# Variants of a minibinder against a bacterial ArsR family transcriptional regulator

Target sequence: MLRAMGDPERLRLMTLLEPGEVCVSAIAAYFNEQLSTVSQRLKVLRNEDLVLTRRSGKHLYYRLADGHVRHILANALSHAAEVLPSPASKPLPVPLPTESSP

Starting design, an 84-residue minibinder: NEIDEIYKRILQARSAIRNQQFGRARAIITAAQRRLRRVDRRFRRLRRSNAGVPEDDLILLDDLQGMADDLRAFLARSMAAAAQ

Predicted complex (target, then binder):
């Protein structure tokens, strides 16, 4: 568990999963990365029992494993915000799609 | 690898739909679905012969099939909207 929290790529992935479940192709599209690369990161999280899967149709959805994992992630993000200097960057302007993606 | 190549083509089809290149998008999706069926048949042969098929590749194959199916539905909706 703690090793995933020290890896920024896997931490970003877990943060994406915090609001709810996402399938691997949607994750790869969000990060603009290869499917195989995202799949490898998800495999590490699954092997560390940080995520669970649910099949719906042909998609396999990933979610954070339980409330304990969610609380640890929330605490890690909160502590990082308290300890780290504020970055010079500002909130990302996130253009939301007007329709659902396929 | 072939799975990543198919994924990239499916993303190109999504872009084509957004640019209203519906004929191009349809052709790409149809070809991708044909490739996915071919890969699926190859994996089933390997499983029957007790050759290992990586579990992760089976997951990605299913997800790409779902993505292609969803994108074909998106194509149909986009064509209908453009025809109004």
């Amino acid at each position: 568990m703690l090793r995933a929290m020290g890896d920024p790529e896997r931490l970003r992935l877990m943060t994406l999963l915090e609001p709810g479940e996402v399938c691997v192709s949607a994750i790869a599209a969000y990060f603009n990365e290869q499917l195989s690369t995202v799949s490898q990161r998800l495999k590490v999280l699954r092997n560390e029992d940080l995520v669970l899967t649910r099949r719906s149709g042909k998609h396999l959805y990933y979610r954070l494993a339980d409330g304990h994992v969610r609380h640890i992630l929330a605490n890690a993000l909160s502590h990082a915000a308290e300890v780290l200097p504020s970055p010079a960057s500002k909130p990302l302007p996130v253009p939301l799609p007007t329709e659902s993606s396929p | 690898n072939e799975i990543d190549e198919i994924y990239k083509r499916i993303l190109q089809a999504r872009s084509a739909i957004r640019n209203q290149q519906f004929g191009r998008a349809r052709a790409i999706i149809t070809a991708a679905q044909r490739r996915l069926r071919r890969v699926d048949r190859r994996f089933r042969r390997l499983r029957r012969s007790n050759a290992g098929v990586p579990e992760d590749d089976l997951i990605l194959l299913d997800d790409l099939q779902g993505m292609a199916d969803d994108l074909r539905a998106f194509l149909a909706r986009s064509m209908a909207a453009a025809a109004q």

The site on the regulator included helical residues (Val24, Ser25, Ala28, Ala29, Leu35, Ser36, Ser39, Lys43 and Arg46), strand residues (Arg55, His59, Leu60 and Tyr62) and loop residues (Cys23, Gln34 and Lys58). The binder faced it with helices 1 and 3. All structures and outcomes here came from a model that predicted and scored each complex, with nothing measured at the bench.

Each candidate was made from the running best, initially the starting design, and compared with it. Mutations were always in the binder.

## Helix 1 and the middle of helix 3

The first candidate had threonine in place of Asp4. This helix 1 aspartate had rested against target Gln34 and hydrogen-bonded to Ser36 and to the backbone of Leu35 and Ser36. The candidate scored far below the starting design, and its position on the target was uncertain. A carboxylate suits the exposed backbone amides where a helix begins, and the shorter, neutral threonine probably could not fill that role.

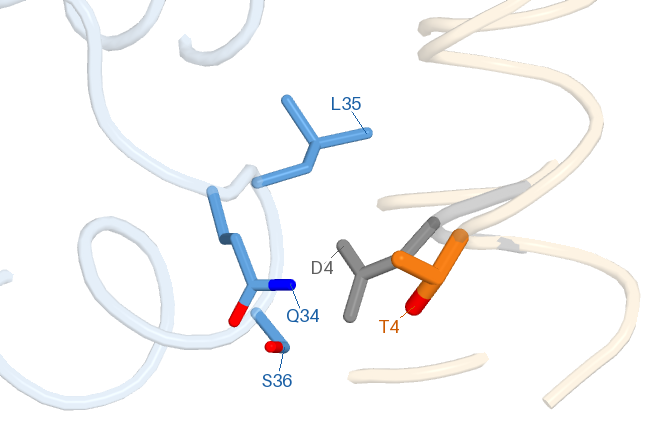
Threonine in place of Asp4, with the old side chain gray, the new one orange and target Gln34, Leu35 and Ser36 blue. Each close-up shows one of several predicted models, with close polar atoms joined by dashes; the discussion ignores those that don't recur across predictions.

Next came lysine in place of Asp63 and isoleucine in place of Met67, both on helix 3. Asp63 had touched target Cys23 and hydrogen-bonded to Ser25, His59 and, backbone to backbone, Lys58; Met67 had only grazed Ser25 and His59. The pair scored far below the running best, with no reliable binding pose. Reversing the charge in such a polar niche was a plausible cause, though neither mutation was tested alone.

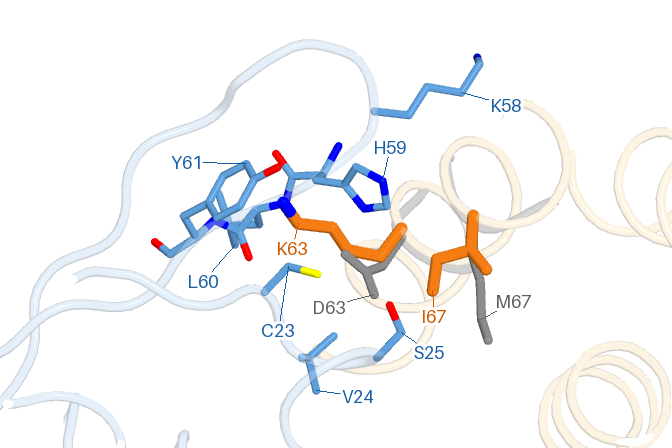
Lysine in place of Asp63 and isoleucine in place of Met67, overlaid on the earlier pose near target Ser25, Lys58 and His59.

Phenylalanine in place of Ile3 altered a helix 1 residue that had just brushed target Leu35. This candidate scored above the starting design and became the running best. The ring made equally faint contact with Leu35, so the contacts did not explain the gain.

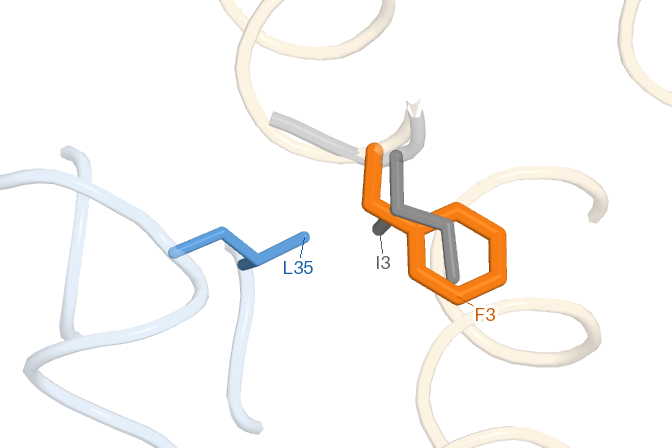
Phenylalanine in place of Ile3 beside target Leu35, with the old binder overlaid on the new pose.

With Phe3 carried forward, a candidate combined isoleucine in place of Leu60 with leucine in place of Phe74, both on helix 3. Binder Leu60 had nestled against target Val24, Leu35 and Ser39, while Phe74 had no lasting contact in the running best. The candidate scored far lower and could not be placed with confidence. Isoleucine branches closer to the backbone and may have fitted that largely hydrophobic patch poorly, but Leu74 could have contributed.

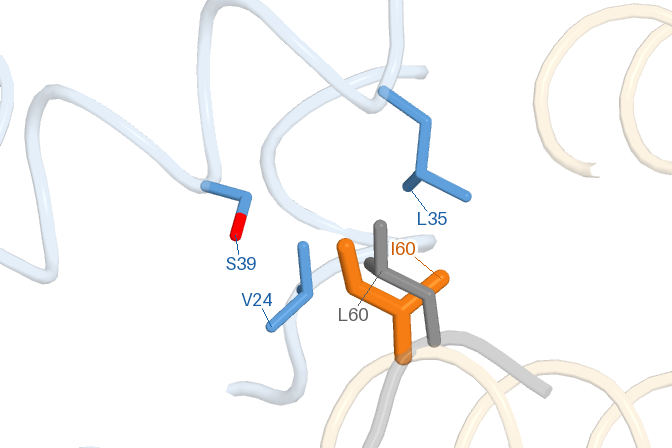
Isoleucine in place of binder Leu60, with target Val24, Leu35 and Ser39.

Glutamine in place of Asp63 was paired with phenylalanine in place of Arg77. The aspartate had bonded to target Ser25 and His59, whereas Arg77, farther along helix 3, had no regular partner. The result was a score far below the running best and an unresolved pose. Glutamine can form hydrogen bonds, but its extra length and missing charge may have mattered here; the share due to Phe77 was unknown.

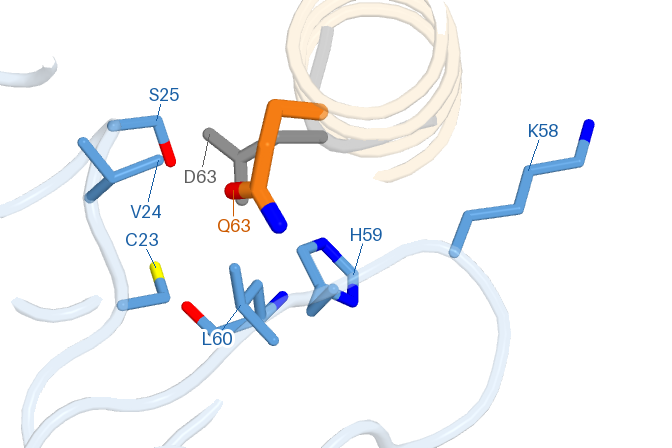
Glutamine in place of Asp63, with target Cys23, Ser25, Lys58 and His59.

Another candidate carried valine in place of Tyr7 and threonine in place of Leu60. From helix 1, Tyr7 had lain across target Ser25, Ala28 and Leu35 and hydrogen-bonded to the backbone of Ser25 and Ala29; binder Leu60 had met Val24, Leu35 and Ser39. This combination scored far below the running best. No dependable pose emerged, perhaps because both smaller side chains withdrew hydrophobic cover from Leu35.

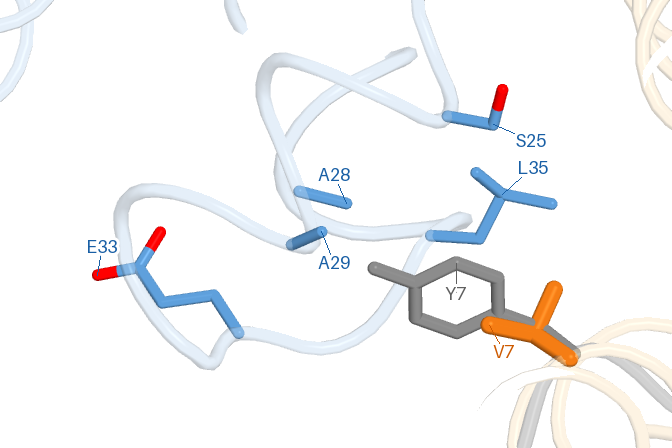
Valine in place of Tyr7, overlaid on the earlier pose near target Ser25, Ala28, Ala29 and Leu35.

## Helix 3 along the target's strands

Serine in place of Asp62 changed a residue that had formed a salt bridge with target Arg55 and leaned on Lys58. The candidate scored far below the running best. Ser62 hydrogen-bonded to the Lys58 backbone, but the salt bridge was gone, as were the bond from binder Asp63 to that backbone and the contacts of binder Gln65 with Lys58. In this background, the cost may have come from that wider loosening.

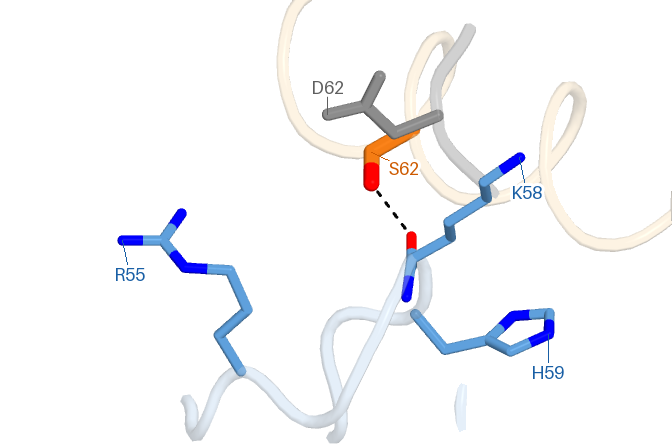
Serine in place of Asp62, with target Arg55, Lys58 and His59.

Farther along the helix came glutamine in place of Asp69 and phenylalanine in place of Asp70. Only Asp70 had held a steady contact, a hydrogen bond to target His59. Together they scored far below the running best, leaving the binder's placement in doubt. Phenylalanine cannot keep that bond, a possible explanation alongside the loss of negative charge at both positions.

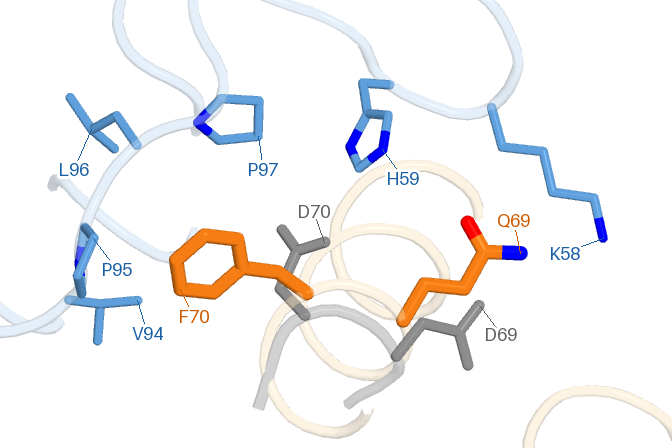
Glutamine in place of Asp69 and phenylalanine in place of Asp70, with target Lys58, His59 and Val94 to Pro97.

Asparagine in place of Asp4 was then combined with serine in place of Asp62. The aspartates had engaged target Gln34 to Ser36, and Arg55 and Lys58, respectively. Against the running best, this scored far lower. Asn4 kept the contacts of Asp4, and Ser62 hydrogen-bonded to Arg55 and the Lys58 backbone, while binder Gln65 lost its hydrogen bond to Lys58. Neutral groups may have been poor substitutes for charged ones, though the two effects could not be separated.

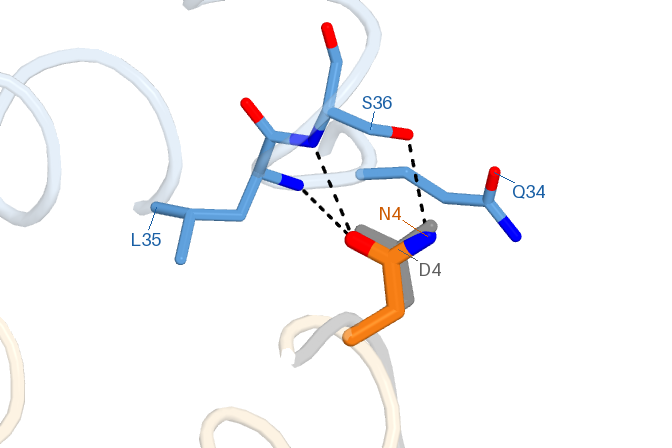
Asparagine in place of Asp4, with target Gln34, Leu35 and Ser36.

The following candidate had tyrosine in place of Arg14 and methionine in place of Ile59. Arg14, on helix 1, had no persistent contact in the running best; Ile59, on helix 3, had pressed against the target's Leu60. The pair scored far below the running best and gave no trustworthy pose. Flexible methionine may have sat less snugly on the strand than isoleucine, although the tyrosine could also have been responsible.

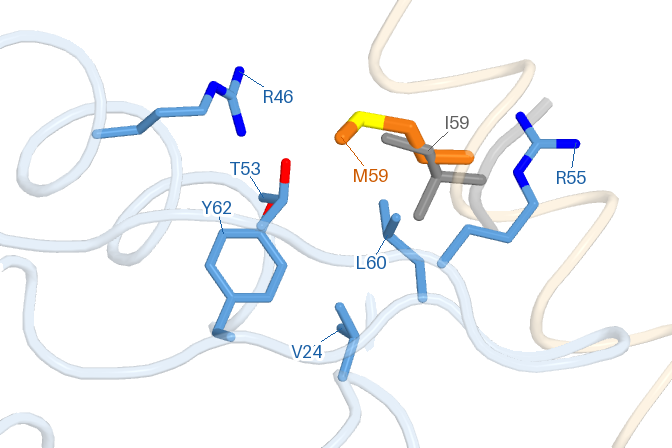
Methionine in place of Ile59, with target Val24, Arg55, Leu60 and Tyr62.

## The helical patch around target Leu35 and its polar neighbours

Phenylalanine in place of Tyr7 came with proline in place of Asn50. Tyr7 had both covered the target's helical patch and bonded to its backbone, while Asn50 lay in a binder loop without a steady target partner. This candidate scored above the running best and replaced it. Phe7 lay against target Ser25, Ala28, Ala29 and Leu35, suggesting that the hydroxyl was dispensable. Pro50 gained no contact but might have stiffened the loop; either mutation could have supplied the gain.

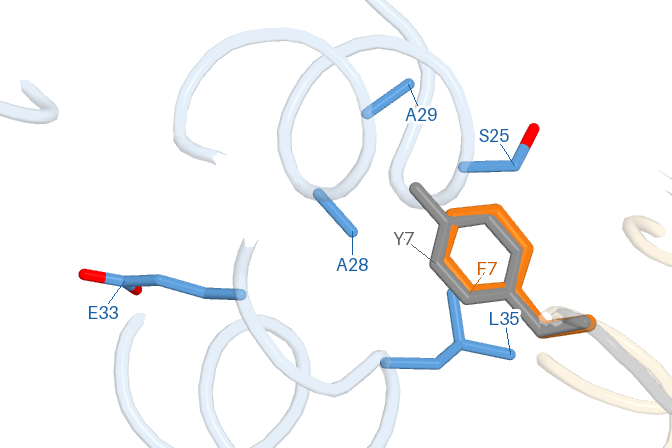
Phenylalanine in place of Tyr7, with target Ser25, Ala28, Ala29 and Leu35.

The design with Phe3, Phe7 and Pro50 next received histidine in place of Phe7 and serine in place of Asp62, affecting the ring on the helical patch and the salt bridge to target Arg55. It scored about level with the running best and was not kept. His7 touched target Ser25, Ala28 and Leu35 and bonded to the Ser25 backbone, and Ser62 bonded to the Lys58 backbone. Binder Leu11 reached target Ala29, binder Asp63 touched Cys23, and binder Asp69 formed a salt bridge with Lys58, which lost its hydrogen bond to binder Gln65. The added contacts may have offset a serine that had been costly before.

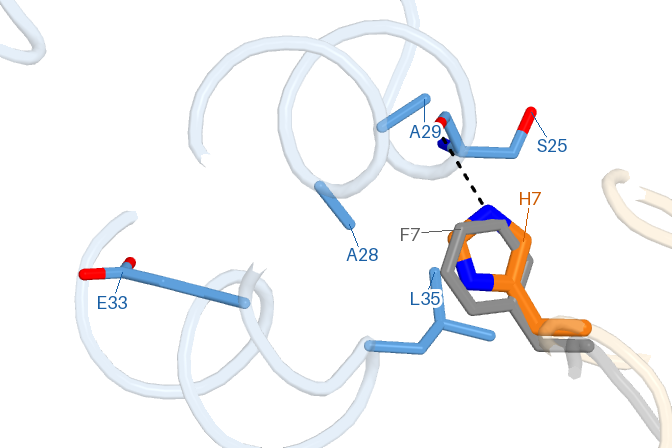
Histidine in place of Phe7, with target Ser25, Ala28, Ala29 and Leu35.

Glutamine in place of Asp4 and leucine in place of Ile59 altered residues that had contacted target Gln34 to Ser36 and target Leu60, respectively. The candidate scored far below the running best, and its docking was uncertain. Glutamine may have lacked the shape and charge to cap the target helix, while leucine could have changed the fit on the strand.

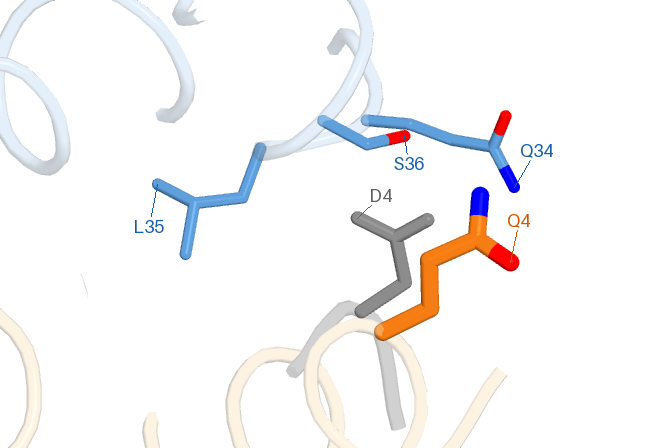
Glutamine in place of Asp4, overlaid on the earlier pose near target Gln34, Leu35 and Ser36.

Phenylalanine in place of Arg14 was tried with tyrosine in place of Asp63. Arg14 had no stable target contact, while Asp63 had sat against target Val24 and bonded to Ser25, His59 and the Lys58 backbone. The pair scored far below the running best, without a convincing pose. A bulky ring probably could not take over the carboxylate's bonds, though Asp63 again did not change alone.

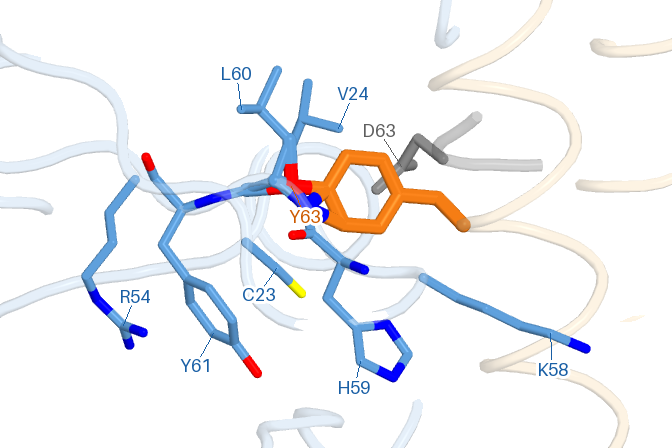
Tyrosine in place of Asp63, with target Cys23, Val24, Lys58 and His59.

A further candidate had leucine in place of Asn1 and isoleucine in place of Leu64. The terminal Asn1 had skimmed target Ser36, and Leu64, on helix 3, had rested on Leu35. This one scored below the running best. Ile64 still met Leu35, and binder Asp63 shifted its packing from target Val24 to Cys23. Different branching may have worsened the fit, but the contacts offered no clear cause and Leu1 could not be excluded.

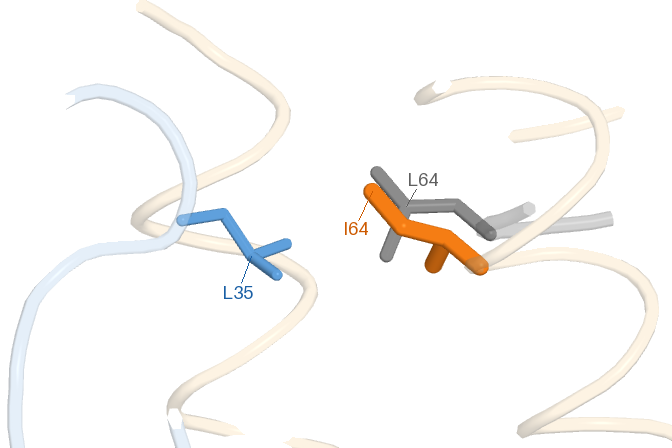
Isoleucine in place of Leu64, with target Leu35.

Histidine in place of Phe7 was also tested alone, where the phenyl ring had covered target Ser25, Ala28, Ala29 and Leu35. It scored about the same as the running best, so Phe7 stayed. His7 kept those contacts and added a hydrogen bond to the Ser25 backbone, while binder Leu11 and Asp63 picked up target Ala29 and Cys23, respectively. The new bond may have roughly repaid the cost of burying a more polar ring.

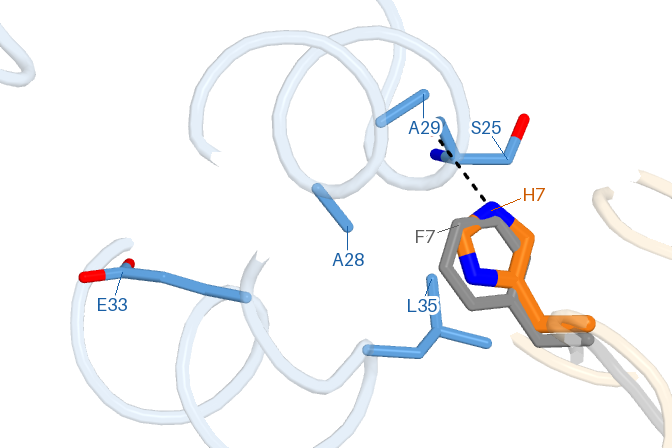
Histidine in place of Phe7, with target Ser25, Ala28, Ala29, Glu33 and Leu35.

Asparagine in place of Asp4 returned, this time with aspartate in place of Ile59. Asp4 had engaged target Gln34 to Ser36, and Ile59 had lain against target Leu60. The candidate scored far below the running best and could not be positioned reliably. Since Asn4 had kept its contacts in an earlier candidate, a charge beside the target's hydrophobic Leu60 was the likelier cause, though either mutation could have contributed.

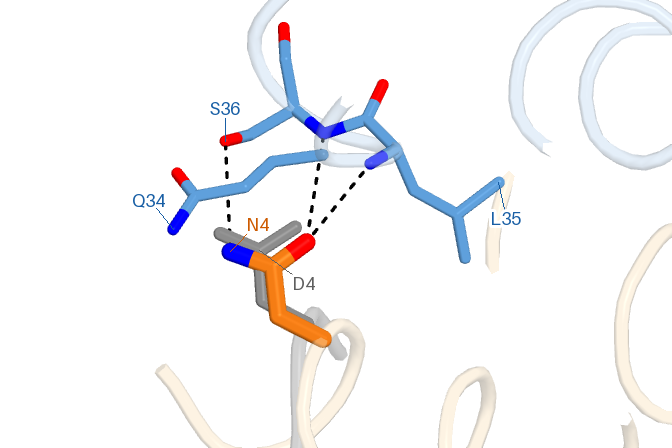
Asparagine in place of Asp4, beside target Gln34, Leu35 and Ser36.

Histidine in place of Phe7 was then joined by leucine in place of Ile10. Phe7 had occupied the helical patch, and Ile10, also on helix 1, had no consistent target contact. Scoring above the running best, this candidate took its place. His7 made the same contacts as it had alone, binder Leu11 again met target Ala29, and Leu10 found no steady partner. Since histidine alone had made little difference, the comparison pointed to Leu10, at least alongside His7. The contacts did not show why; better packing within the binder was one possibility.

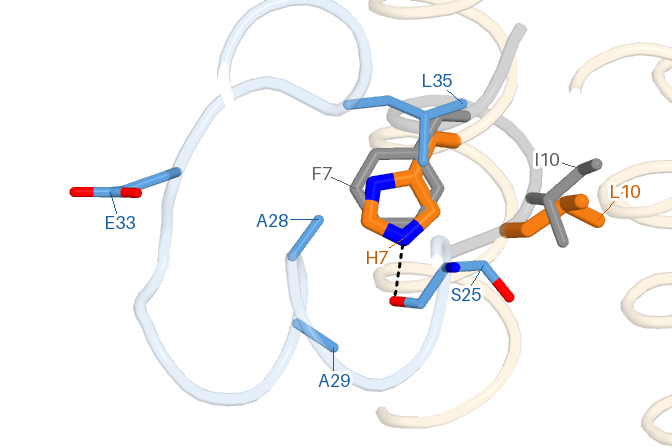
Histidine in place of Phe7 and leucine in place of Ile10, with target Ser25, Ala28, Ala29 and Leu35.

## The whole interface

The overall best design carried Phe3, His7, Leu10 and Pro50. It scored far above the starting design, and its interface was predicted with confidence.

Final sequence: NEFDEIHKRLLQARSAIRNQQFGRARAIITAAQRRLRRVDRRFRRLRRSPAGVPEDDLILLDDLQGMADDLRAFLARSMAAAAQ

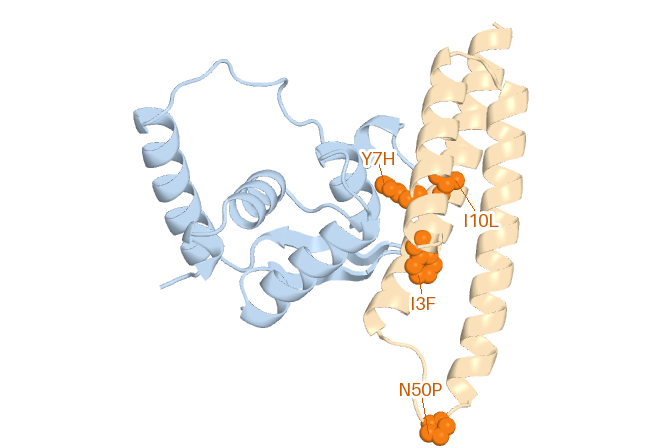
The whole final complex, with the target pale blue, the binder pale orange and the side chains that differ from the start as orange spheres.

On binder helix 1, the predictions favored aspartate at position 4, bonded to the start of the target helix at Leu35 and Ser36, and an aromatic ring at position 7 over target Ser25, Ala28, Ala29 and Leu35. Histidine and phenylalanine served about equally there.

On helix 3, they favored a hydrophobic centre, with binder Ile59 on target Leu60 and binder Leu60 and Leu64 on target Leu35. Binder aspartates surrounded it: Asp56 paired with target Lys43 and Arg46, Asp62 with Arg55, Asp63 with Ser25 and His59, and Asp70 with His59.

The predictions argued against losing the carboxylate at position 4, 63 or 70, shrinking the side chain at 7, or reshaping those at 59, 60 and 64, although most of that evidence came from paired mutations. Serine at 62 was tolerated only in the candidate that also carried His7 and Pro50, leaving aspartate the safer choice.